Designing a minibinder against a Staphylococcus TauD/TfdA family dioxygenase

The chemical problem at this site was one of mixed demands. Target strands offered backbone groups in need of hydrogen-bond partners, while greasy and aromatic side chains lay close to charged loops. A 63-residue minibinder had to accommodate them all.

Target sequence: MENSGSDVFFSYHVEDAIHPYKPDYLALYCLKSDHEKVAITETASISEAIKNLNASTLNILRNPMYELHPSASFNSSHLSRKVSVIGGSQKQPKLLIYETLMQGIEDEAEKTLNELKEILSKVSNGVQLNPGELIILDNNKVAHARSAFKTRYDGEDRWLQRMFSINDLKGLENYMKGDENIFIPLVDILKEK

Starting binder: MLEVVRVEIDVYHVSEEDVDENFDEVEDVVVRVLREHGVKDFTIYAMESINPNRPRRVRARRR

Folding the sequences together gives this model.
Amino acid sequence: MENSGSDVFFSYHVEDAIHPYKPDYLALYCLKSDHEKVAITETASISEAIKNLNASTLNILRNPMYELHPSASFNSSHLSRKVSVIGGSQKQPKLLIYETLMQGIEDEAEKTLNELKEILSKVSNGVQLNPGELIILDNNKVAHARSAFKTRYDGEDRWLQRMFSINDLKGLENYMKGDENIFIPLVDILKEK
Amino acid sequence: MLEVVRVEIDVYHVSEEDVDENFDEVEDVVVRVLREHGVKDFTIYAMESINPNRPRRVRARRR
């Protein structure tokens, strides 16, 4: 599902959503397009989405009424987190969403989540990344998705490079091993809390 | 403020032997763009090659 060879729509999410130290910025660089050149990277801004939602819905989305799960292929349901979908100030809203790994704790919250999902698809902008093209996303404000494409496994499939940046390392110092190893397994962080 | 920025980087050939050099070139562009948009205190900490013909590789890097 997280691989570039998916033939199903990869729905809206922020990168590494379950991780307390998720990246602040995501960069995607295209080395090779998919064979049929139909993979579209979708980007949806929370700032645009909130213009299309009523105040009641926005207020509920700011409460911790949503359960966020680790990846579906990861056997760790005990690592799920109760989260708010919208954070930040009213002037600088932030978004935490992973559409396939998140649900409302009760019917009203689930309804607001479905309203947001519909609006994200409506305000989304699509870009086809061609070789040599780079897109940089604010991972706190922009959800991204990717349309379906076919993988042939012939050595010429879609090939991307992905980079993460983070603005504050102080919370991560205990998990770092040398200068090159900053990836921190989710289980190690969540066990300490 | 930066939400989405699209940039073109001139790349002619990429092989498995050149992947690390290509990461460096892309990283330099990412750093420049972030700084140009007012992002000052950041670290690039993970670089991944996503290619279905090989196991997923992560190159951890701090900058």

All structures and effects came from computation, and none from experiment. Each candidate was made from, and compared with, the best design so far, called the template. Mutations were always in the binder, and three-letter names denote target residues unless marked otherwise.

1. We began with glutamate 3 to isoleucine and valine 39 to arginine, both in loops. The glutamate had hydrogen-bonded to Ser45, Ser47 and the Asp138 backbone, and the valine had touched Tyr25. Consider this pair, which tended to worsen predicted binding. Arginine kept Tyr25, while isoleucine turned to Tyr25 and Ile136 and shifted the backbone bond to Leu137. Losing the serine bonds was the likely cost.

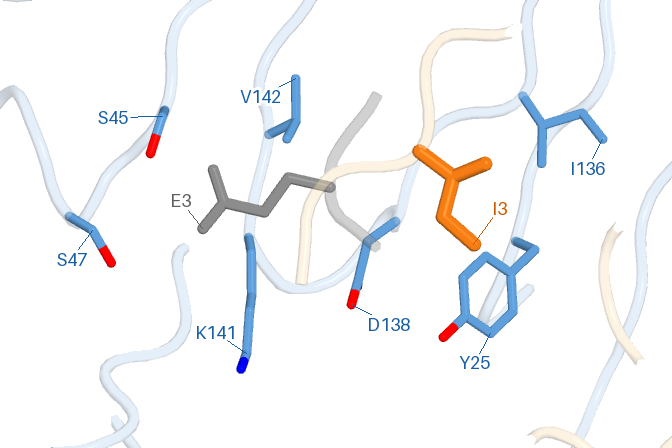
Glutamate 3 to isoleucine near Ser45, Ser47 and Asp138, with the old side chain gray, the new one orange and target residues blue. These views use one predicted model apiece and draw its polar contacts as dashes; the discussion ignores those that don't recur across predictions.

2. Next came asparagine 22 to tryptophan, asparagine 53 to histidine, valine 58 to methionine and alanine 60 to lysine. The asparagines had bonded to Gln161 and touched Tyr153, respectively; the valine had no steady partner, and the alanine met Asn181. Predicted affinity was maintained, and the template stayed. Tryptophan reached Leu31, methionine reached Phe183, and histidine bonded to Asp154, Gly155 and Asp157. Losing Gln161 and Asn181 may have offset these gains.

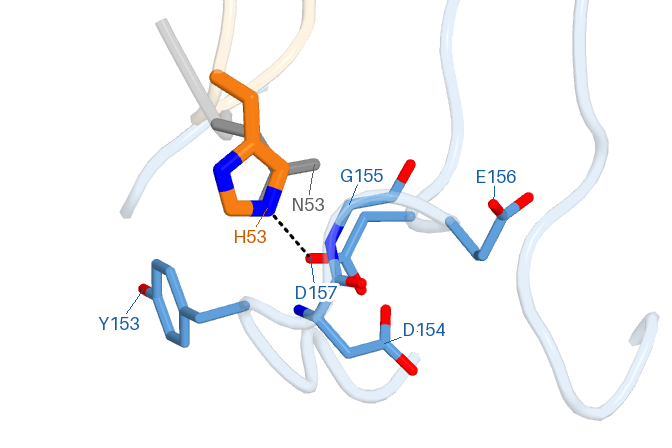
Asparagine 53 to histidine beside the target loop from Tyr153 to Asp157.

3. This candidate combined asparagine 22 to valine, valine 26 to isoleucine and arginine 61 to asparagine. In the helix, position 22 had bonded to Gln161 and position 26 had rested on Tyr29 and Met163; the arginine had grazed Glu180 and Ile182. With these mutations, the complex was expected to form far less readily. None of the new residues held a steady contact, and polar links to Ser47 and Glu133 vanished. Perhaps the branched side chains unsettled the helix.

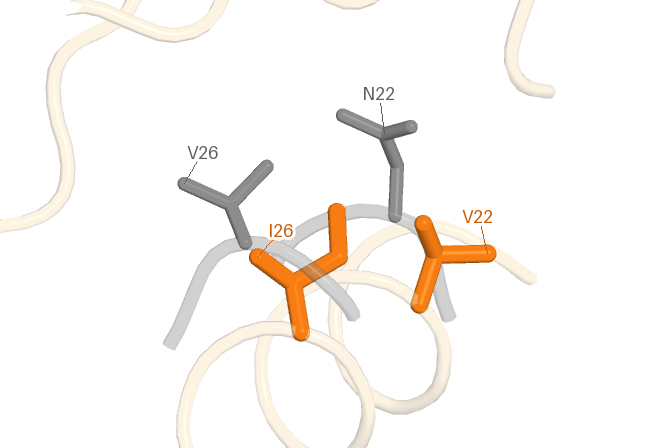
Valine 26 to isoleucine and asparagine 22 to valine, with the old binder overlaid on the new pose and no target residue near enough to draw.

4. We then had valine 26 to alanine, leucine 34 to asparagine, phenylalanine 42 to glycine and arginine 62 to serine. The originals had met, in order, Tyr29 and Met163, Tyr25, the fringe of Ser165 to Asn167, and Leu169 and Met176. This set tended to worsen modelled binding. Alanine kept its partners, but asparagine left Tyr25 and serine found nothing, suggesting that too much nonpolar packing had gone.

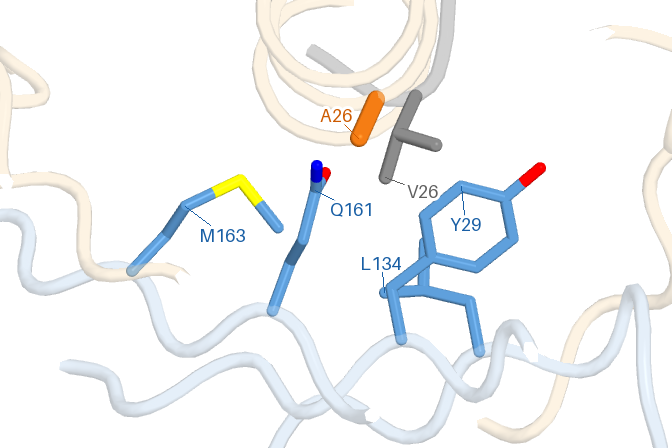
Valine 26 to alanine near Tyr29, Leu134 and Met163.

5. Here the mutations were arginine 6 to proline, phenylalanine 23 to leucine, glutamate 27 to aspartate and asparagine 53 to lysine. The arginine had engaged Val127, Gln128 and Glu133, and the others Gln161, Met163 and Tyr153, respectively. Predicted affinity decreased relative to the template. Leucine kept Gln161, but the other three made little or no contact. Proline, lacking an amide hydrogen, may also have disturbed the binder's first strand.

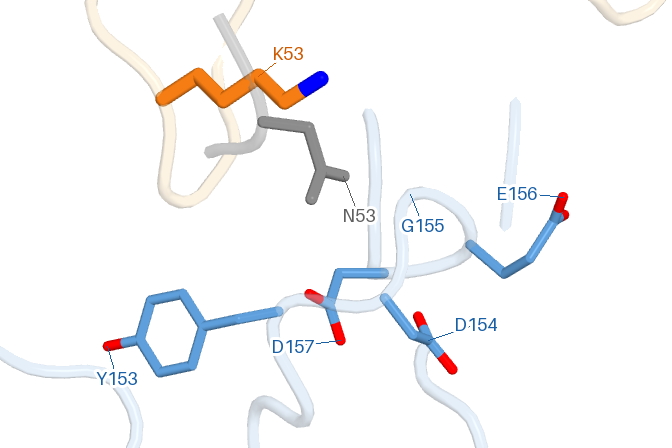
Asparagine 53 to lysine beside Tyr153, Gly155 and Asp157.

6. Now came arginine 6 to glycine, phenylalanine 42 to leucine and isoleucine 50 to threonine. The arginine had lain on Val127 and paired with Glu133, the phenylalanine was peripheral, and the isoleucine had met the Leu160 backbone and Arg162. The resulting complex was expected to form less readily. Threonine kept both partners and added a hydrogen bond, and leucine stayed peripheral. Suspicion fell on glycine, which offered little packing and favors flexibility.

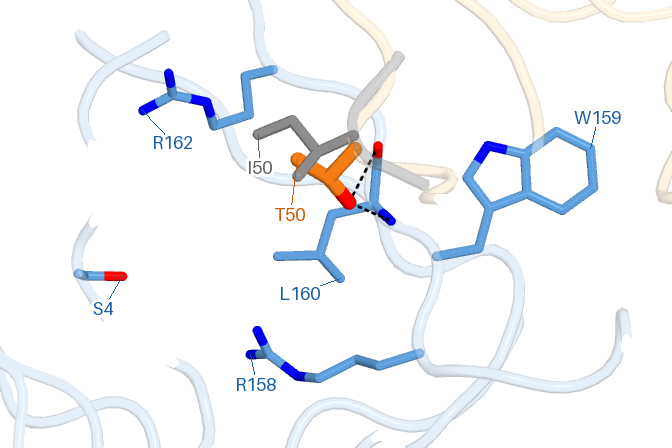
Isoleucine 50 to threonine near Leu160 and Arg162.

7. This candidate carried phenylalanine 23 to histidine, isoleucine 44 to alanine, serine 49 to leucine and arginine 61 to isoleucine. These had, in turn, touched Gln161, touched Ser165, bonded to Trp159 and skirted Glu180 and Ile182. Consider the combination, which tended to worsen predicted binding. Histidine loosened from Gln161, leucine traded Trp159 for Gln161, alanine met Met163, and isoleucine only brushed it. The contacts singled out no culprit.

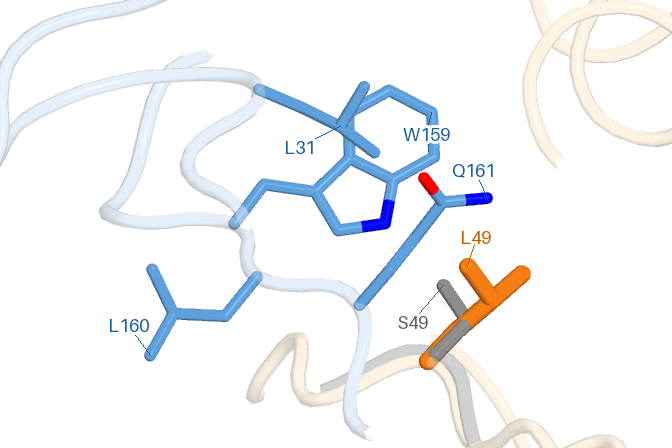
Serine 49 to leucine near Trp159 and Gln161.

8. Within the helix came valine 19 to isoleucine, phenylalanine 23 to histidine and valine 26 to glutamate. Their partners had been Trp159, Gln161, and Tyr29 with Met163. Computed affinity held level, and the template stayed. Isoleucine added Leu31, histidine bonded to Gln161, and glutamate kept Tyr29 but lost Met163. Gains and losses apparently balanced, and position 26 tolerated a charge in this company.

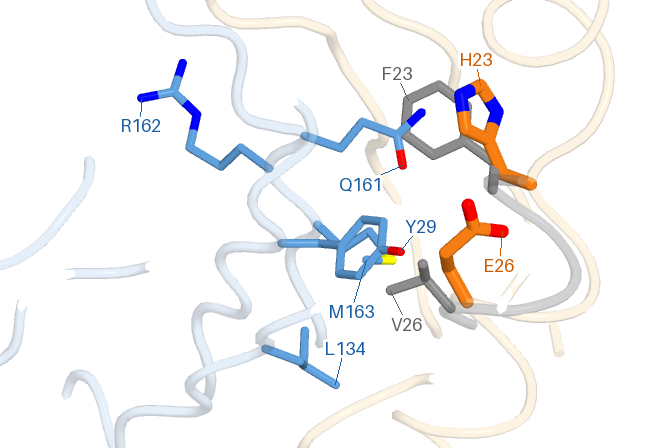
Valine 26 to glutamate and phenylalanine 23 to histidine near Tyr29, Gln161 and Met163.

9. Next were isoleucine 9 to valine, valine 19 to leucine and aspartate 41 to lysine. The isoleucine had touched Tyr29 and Leu134 and paired with the Gly132 backbone, the valine had met Trp159, and the aspartate had grazed Ile166 and Asn167. The complex was expected to form more readily, so this became the template. Contacts hardly changed and did not explain the gain, though leucine generally suits a helix better than valine.

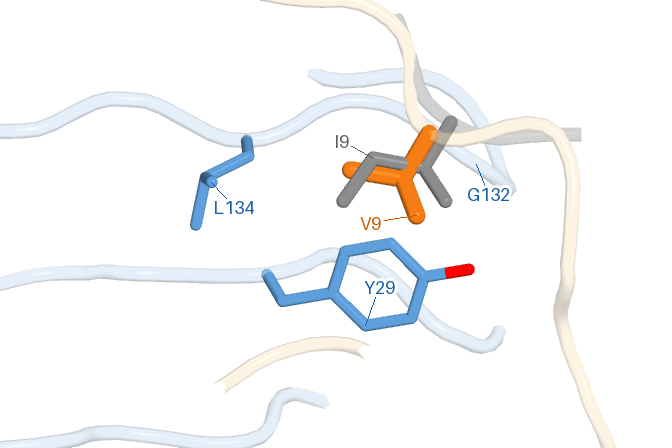
Isoleucine 9 to valine near Tyr29, Gly132 and Leu134.

10. We turned to glutamate 3 to tyrosine, valine 5 to threonine, glutamate 8 to glutamine and isoleucine 44 to valine. Glutamate 3 had bonded to both serines and lain against Lys141 and Val142; valine 5 had paired with the Ile136 backbone, and the others were marginal. Together they tended to worsen modelled binding. Threonine kept its pairing, glutamine bonded to Gly132, and valine remained marginal. Tyrosine retained the Ser47 bond but lost the one to Ser45, and removing a negative charge beside Lys141 may have hurt.

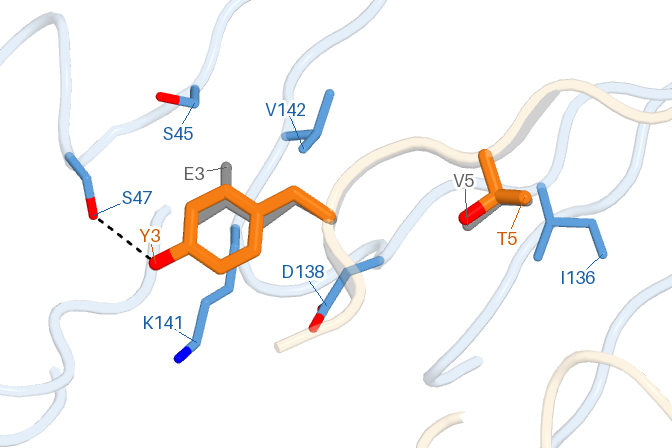
Glutamate 3 to tyrosine and valine 5 to threonine near Ser45, Ser47, Ile136 and Lys141.

11. This candidate paired arginine 6 to glutamate with leucine 34 to tyrosine. The arginine had formed a salt bridge with Glu133, and the leucine had rested on Tyr25. Predicted affinity fell sharply. The binder shifted: the new glutamate paired with Lys141, tyrosine added a bond to Ser165, and the binder's Glu3 lost both serines. Repulsion from Glu133 could have displaced the strand, though the bulkier tyrosine may have contributed.

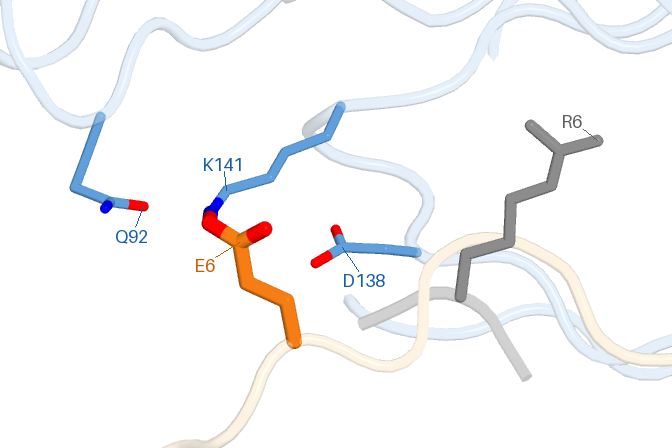
Arginine 6 to glutamate near Gln92, Asp138 and Lys141, with the old binder overlaid on the new pose.

12. Then came glutamate 3 to arginine and arginine 59 to leucine. The glutamate had held Ser45, Ser47, Asp138, Lys141 and Val142, while the arginine had no steady partner. The complex was expected to form less readily. Position 59 stayed free, the new arginine only brushed Ile136 and Leu137, and the binder's Val4 lost Leu137 and Val142. Like the earlier replacements, this suggested a preference for a carboxylate between the serines and Lys141.

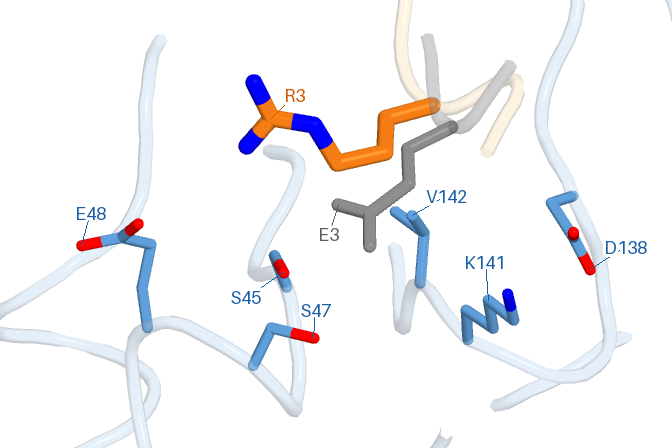
Glutamate 3 to arginine near Ser45, Ser47 and Lys141.

13. The second strand received threonine 43 to valine and serine 49 to arginine. The threonine had paired with the Ile166 backbone and touched Leu169, and the serine had bonded to Trp159. Consider these two, which tended to worsen predicted binding. Valine lost Leu169, arginine merely lay against Trp159, and the binder's Ala46 lost its backbone bond to Phe164. The strand probably sat less well.

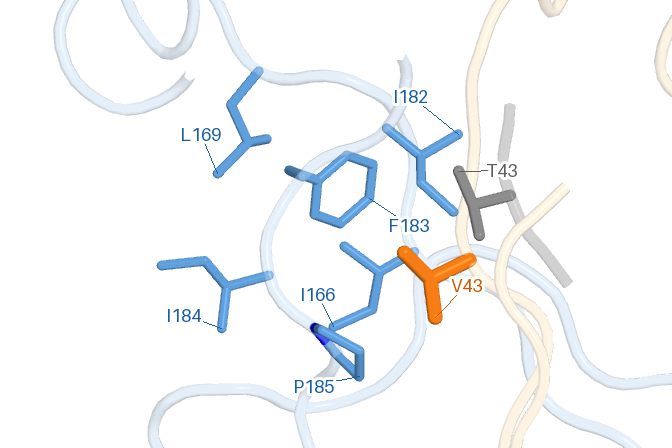
Threonine 43 to valine near Ile166 and Leu169.

14. Next came arginine 6 to leucine and alanine 60 to leucine. The arginine had engaged Val127, Gln128 and Glu133, and the alanine Asn181. Modelled affinity was maintained, with no change of template. Leucine 6 settled on Ile135, while leucine 60 only skimmed Glu180 and Asn181. The salt bridge thus seemed dispensable if nonpolar packing replaced it without introducing a negative charge.

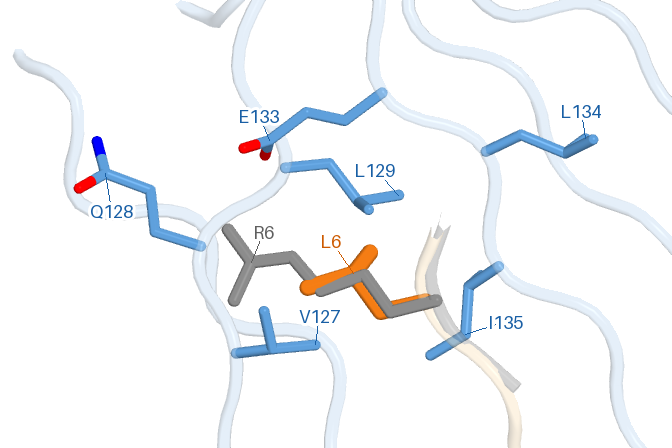
Arginine 6 to leucine near Val127, Glu133 and Ile135.

15. This candidate brought glutamate 8 to arginine, alanine 46 to tyrosine, asparagine 51 to serine and asparagine 53 to serine. Their partners had been, in order, Gly132 (faintly), Phe164, Trp159, and Tyr153, Gly155 and Asp157. The complex was expected to form more readily, and this became the template. Arginine bonded to the Pro131 backbone and tyrosine added Phe183. Serine 51 bonded to the backbone of Arg158, and serine 53 to that of Gly155 and Asp157. Small hydroxyl groups plausibly let the loops nestle closer, though no mutation could be credited alone.

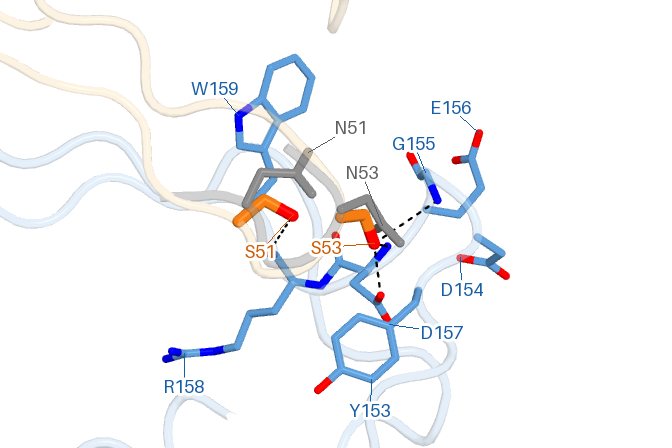
Asparagine 53 to serine and asparagine 51 to serine beside the target stretch from Tyr153 to Trp159.

16. We then had valine 9 to threonine, serine 49 to glutamate and arginine 54 to serine. The valine had met Tyr29, Leu134 and Gly132, the serine now only grazed Trp159 to Gln161, and the arginine had bonded to Gly155 and lain on Trp159, close to Lys32. This trio tended to worsen computed binding. Threonine gained a bond to Gly132 but lost Tyr29 and Leu134, glutamate stayed marginal, and serine 54 disengaged. The lost packing probably outweighed relief from repulsion by Lys32.

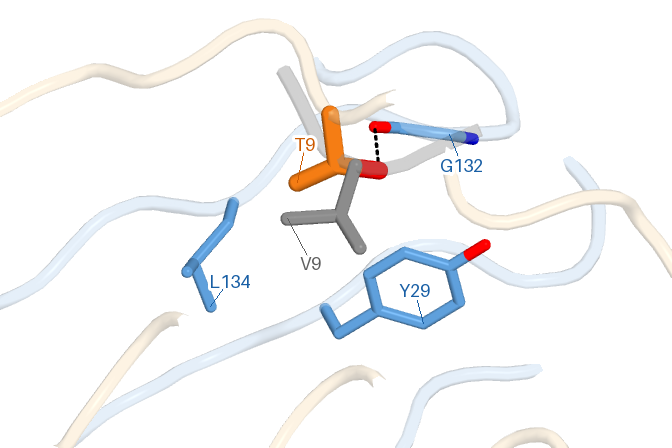
Valine 9 to threonine near Tyr29, Gly132 and Leu134.

17. Here we had asparagine 22 to isoleucine and alanine 60 to tyrosine. The asparagine now barely reached Leu31 and Gln161, and the alanine barely reached Asn181. Predicted affinity increased, making this the template. Isoleucine lay against Tyr29 and Leu31, and tyrosine against Ile182. Both probably helped fill nonpolar gaps, but greasiness alone was not the explanation, since candidates with valine or tryptophan at 22, or leucine at 60, had brought no gain.

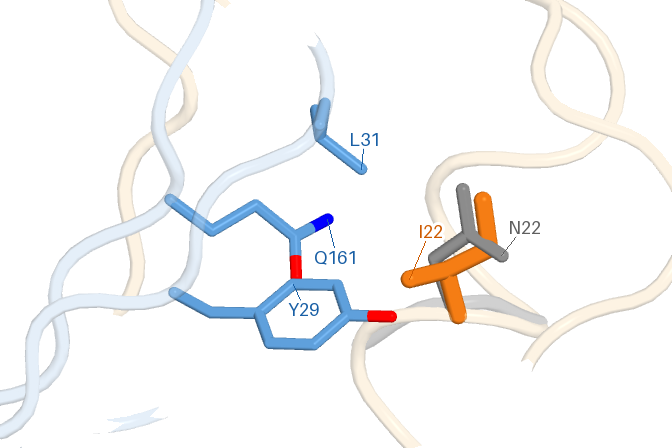
Asparagine 22 to isoleucine near Tyr29, Leu31 and Gln161.

That candidate was the best overall, carrying the mutations of candidates 9, 15 and 17. It was predicted to bind far better than the start, with a confidently modelled interface.

Final binder: MLEVVRVRVDVYHVSEEDLDEIFDEVEDVVVRVLREHGVKKFTIYYMESISPSRPRRVRYRRR

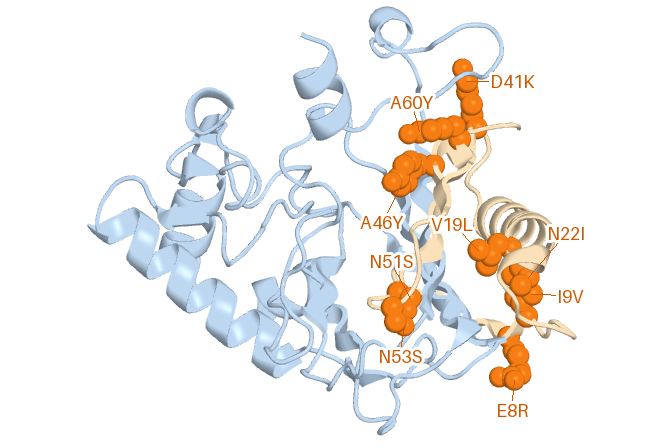
The whole final complex, with the target pale blue, the binder pale orange and side chains that differ from the start as orange spheres.

So what did this target want? The predictions favored two binder strands pairing with its backbone: positions 3 to 9 along Gly132 to Asp138, and 43 to 50 along Leu160 to Ile166. These carried glutamate at 3 for the serines and Lys141, arginine or leucine at 6, valine at 9 for Tyr29 and Leu134, tyrosine at 45 and 46 for Phe164, and glutamate at 48 for Arg162.

The favored helix presented aliphatic side chains at 19, 22, 26, 30 and 34 to Trp159, Leu31, Tyr29, Leu134 and Tyr25. Serines at 51 and 53 and arginine at 54 bonded to the target's loop backbone, while arginine at 8 reached Pro131 and tyrosine at 60 reached Ile182.

Because mutations came in groups, the warnings remained inferences. The predictions argued against replacing the binder's Glu3 or Leu34, against proline, glycine or an acid at 6, against larger residues at 49, and against trading the nonpolar packing at 9 for a hydrogen bond.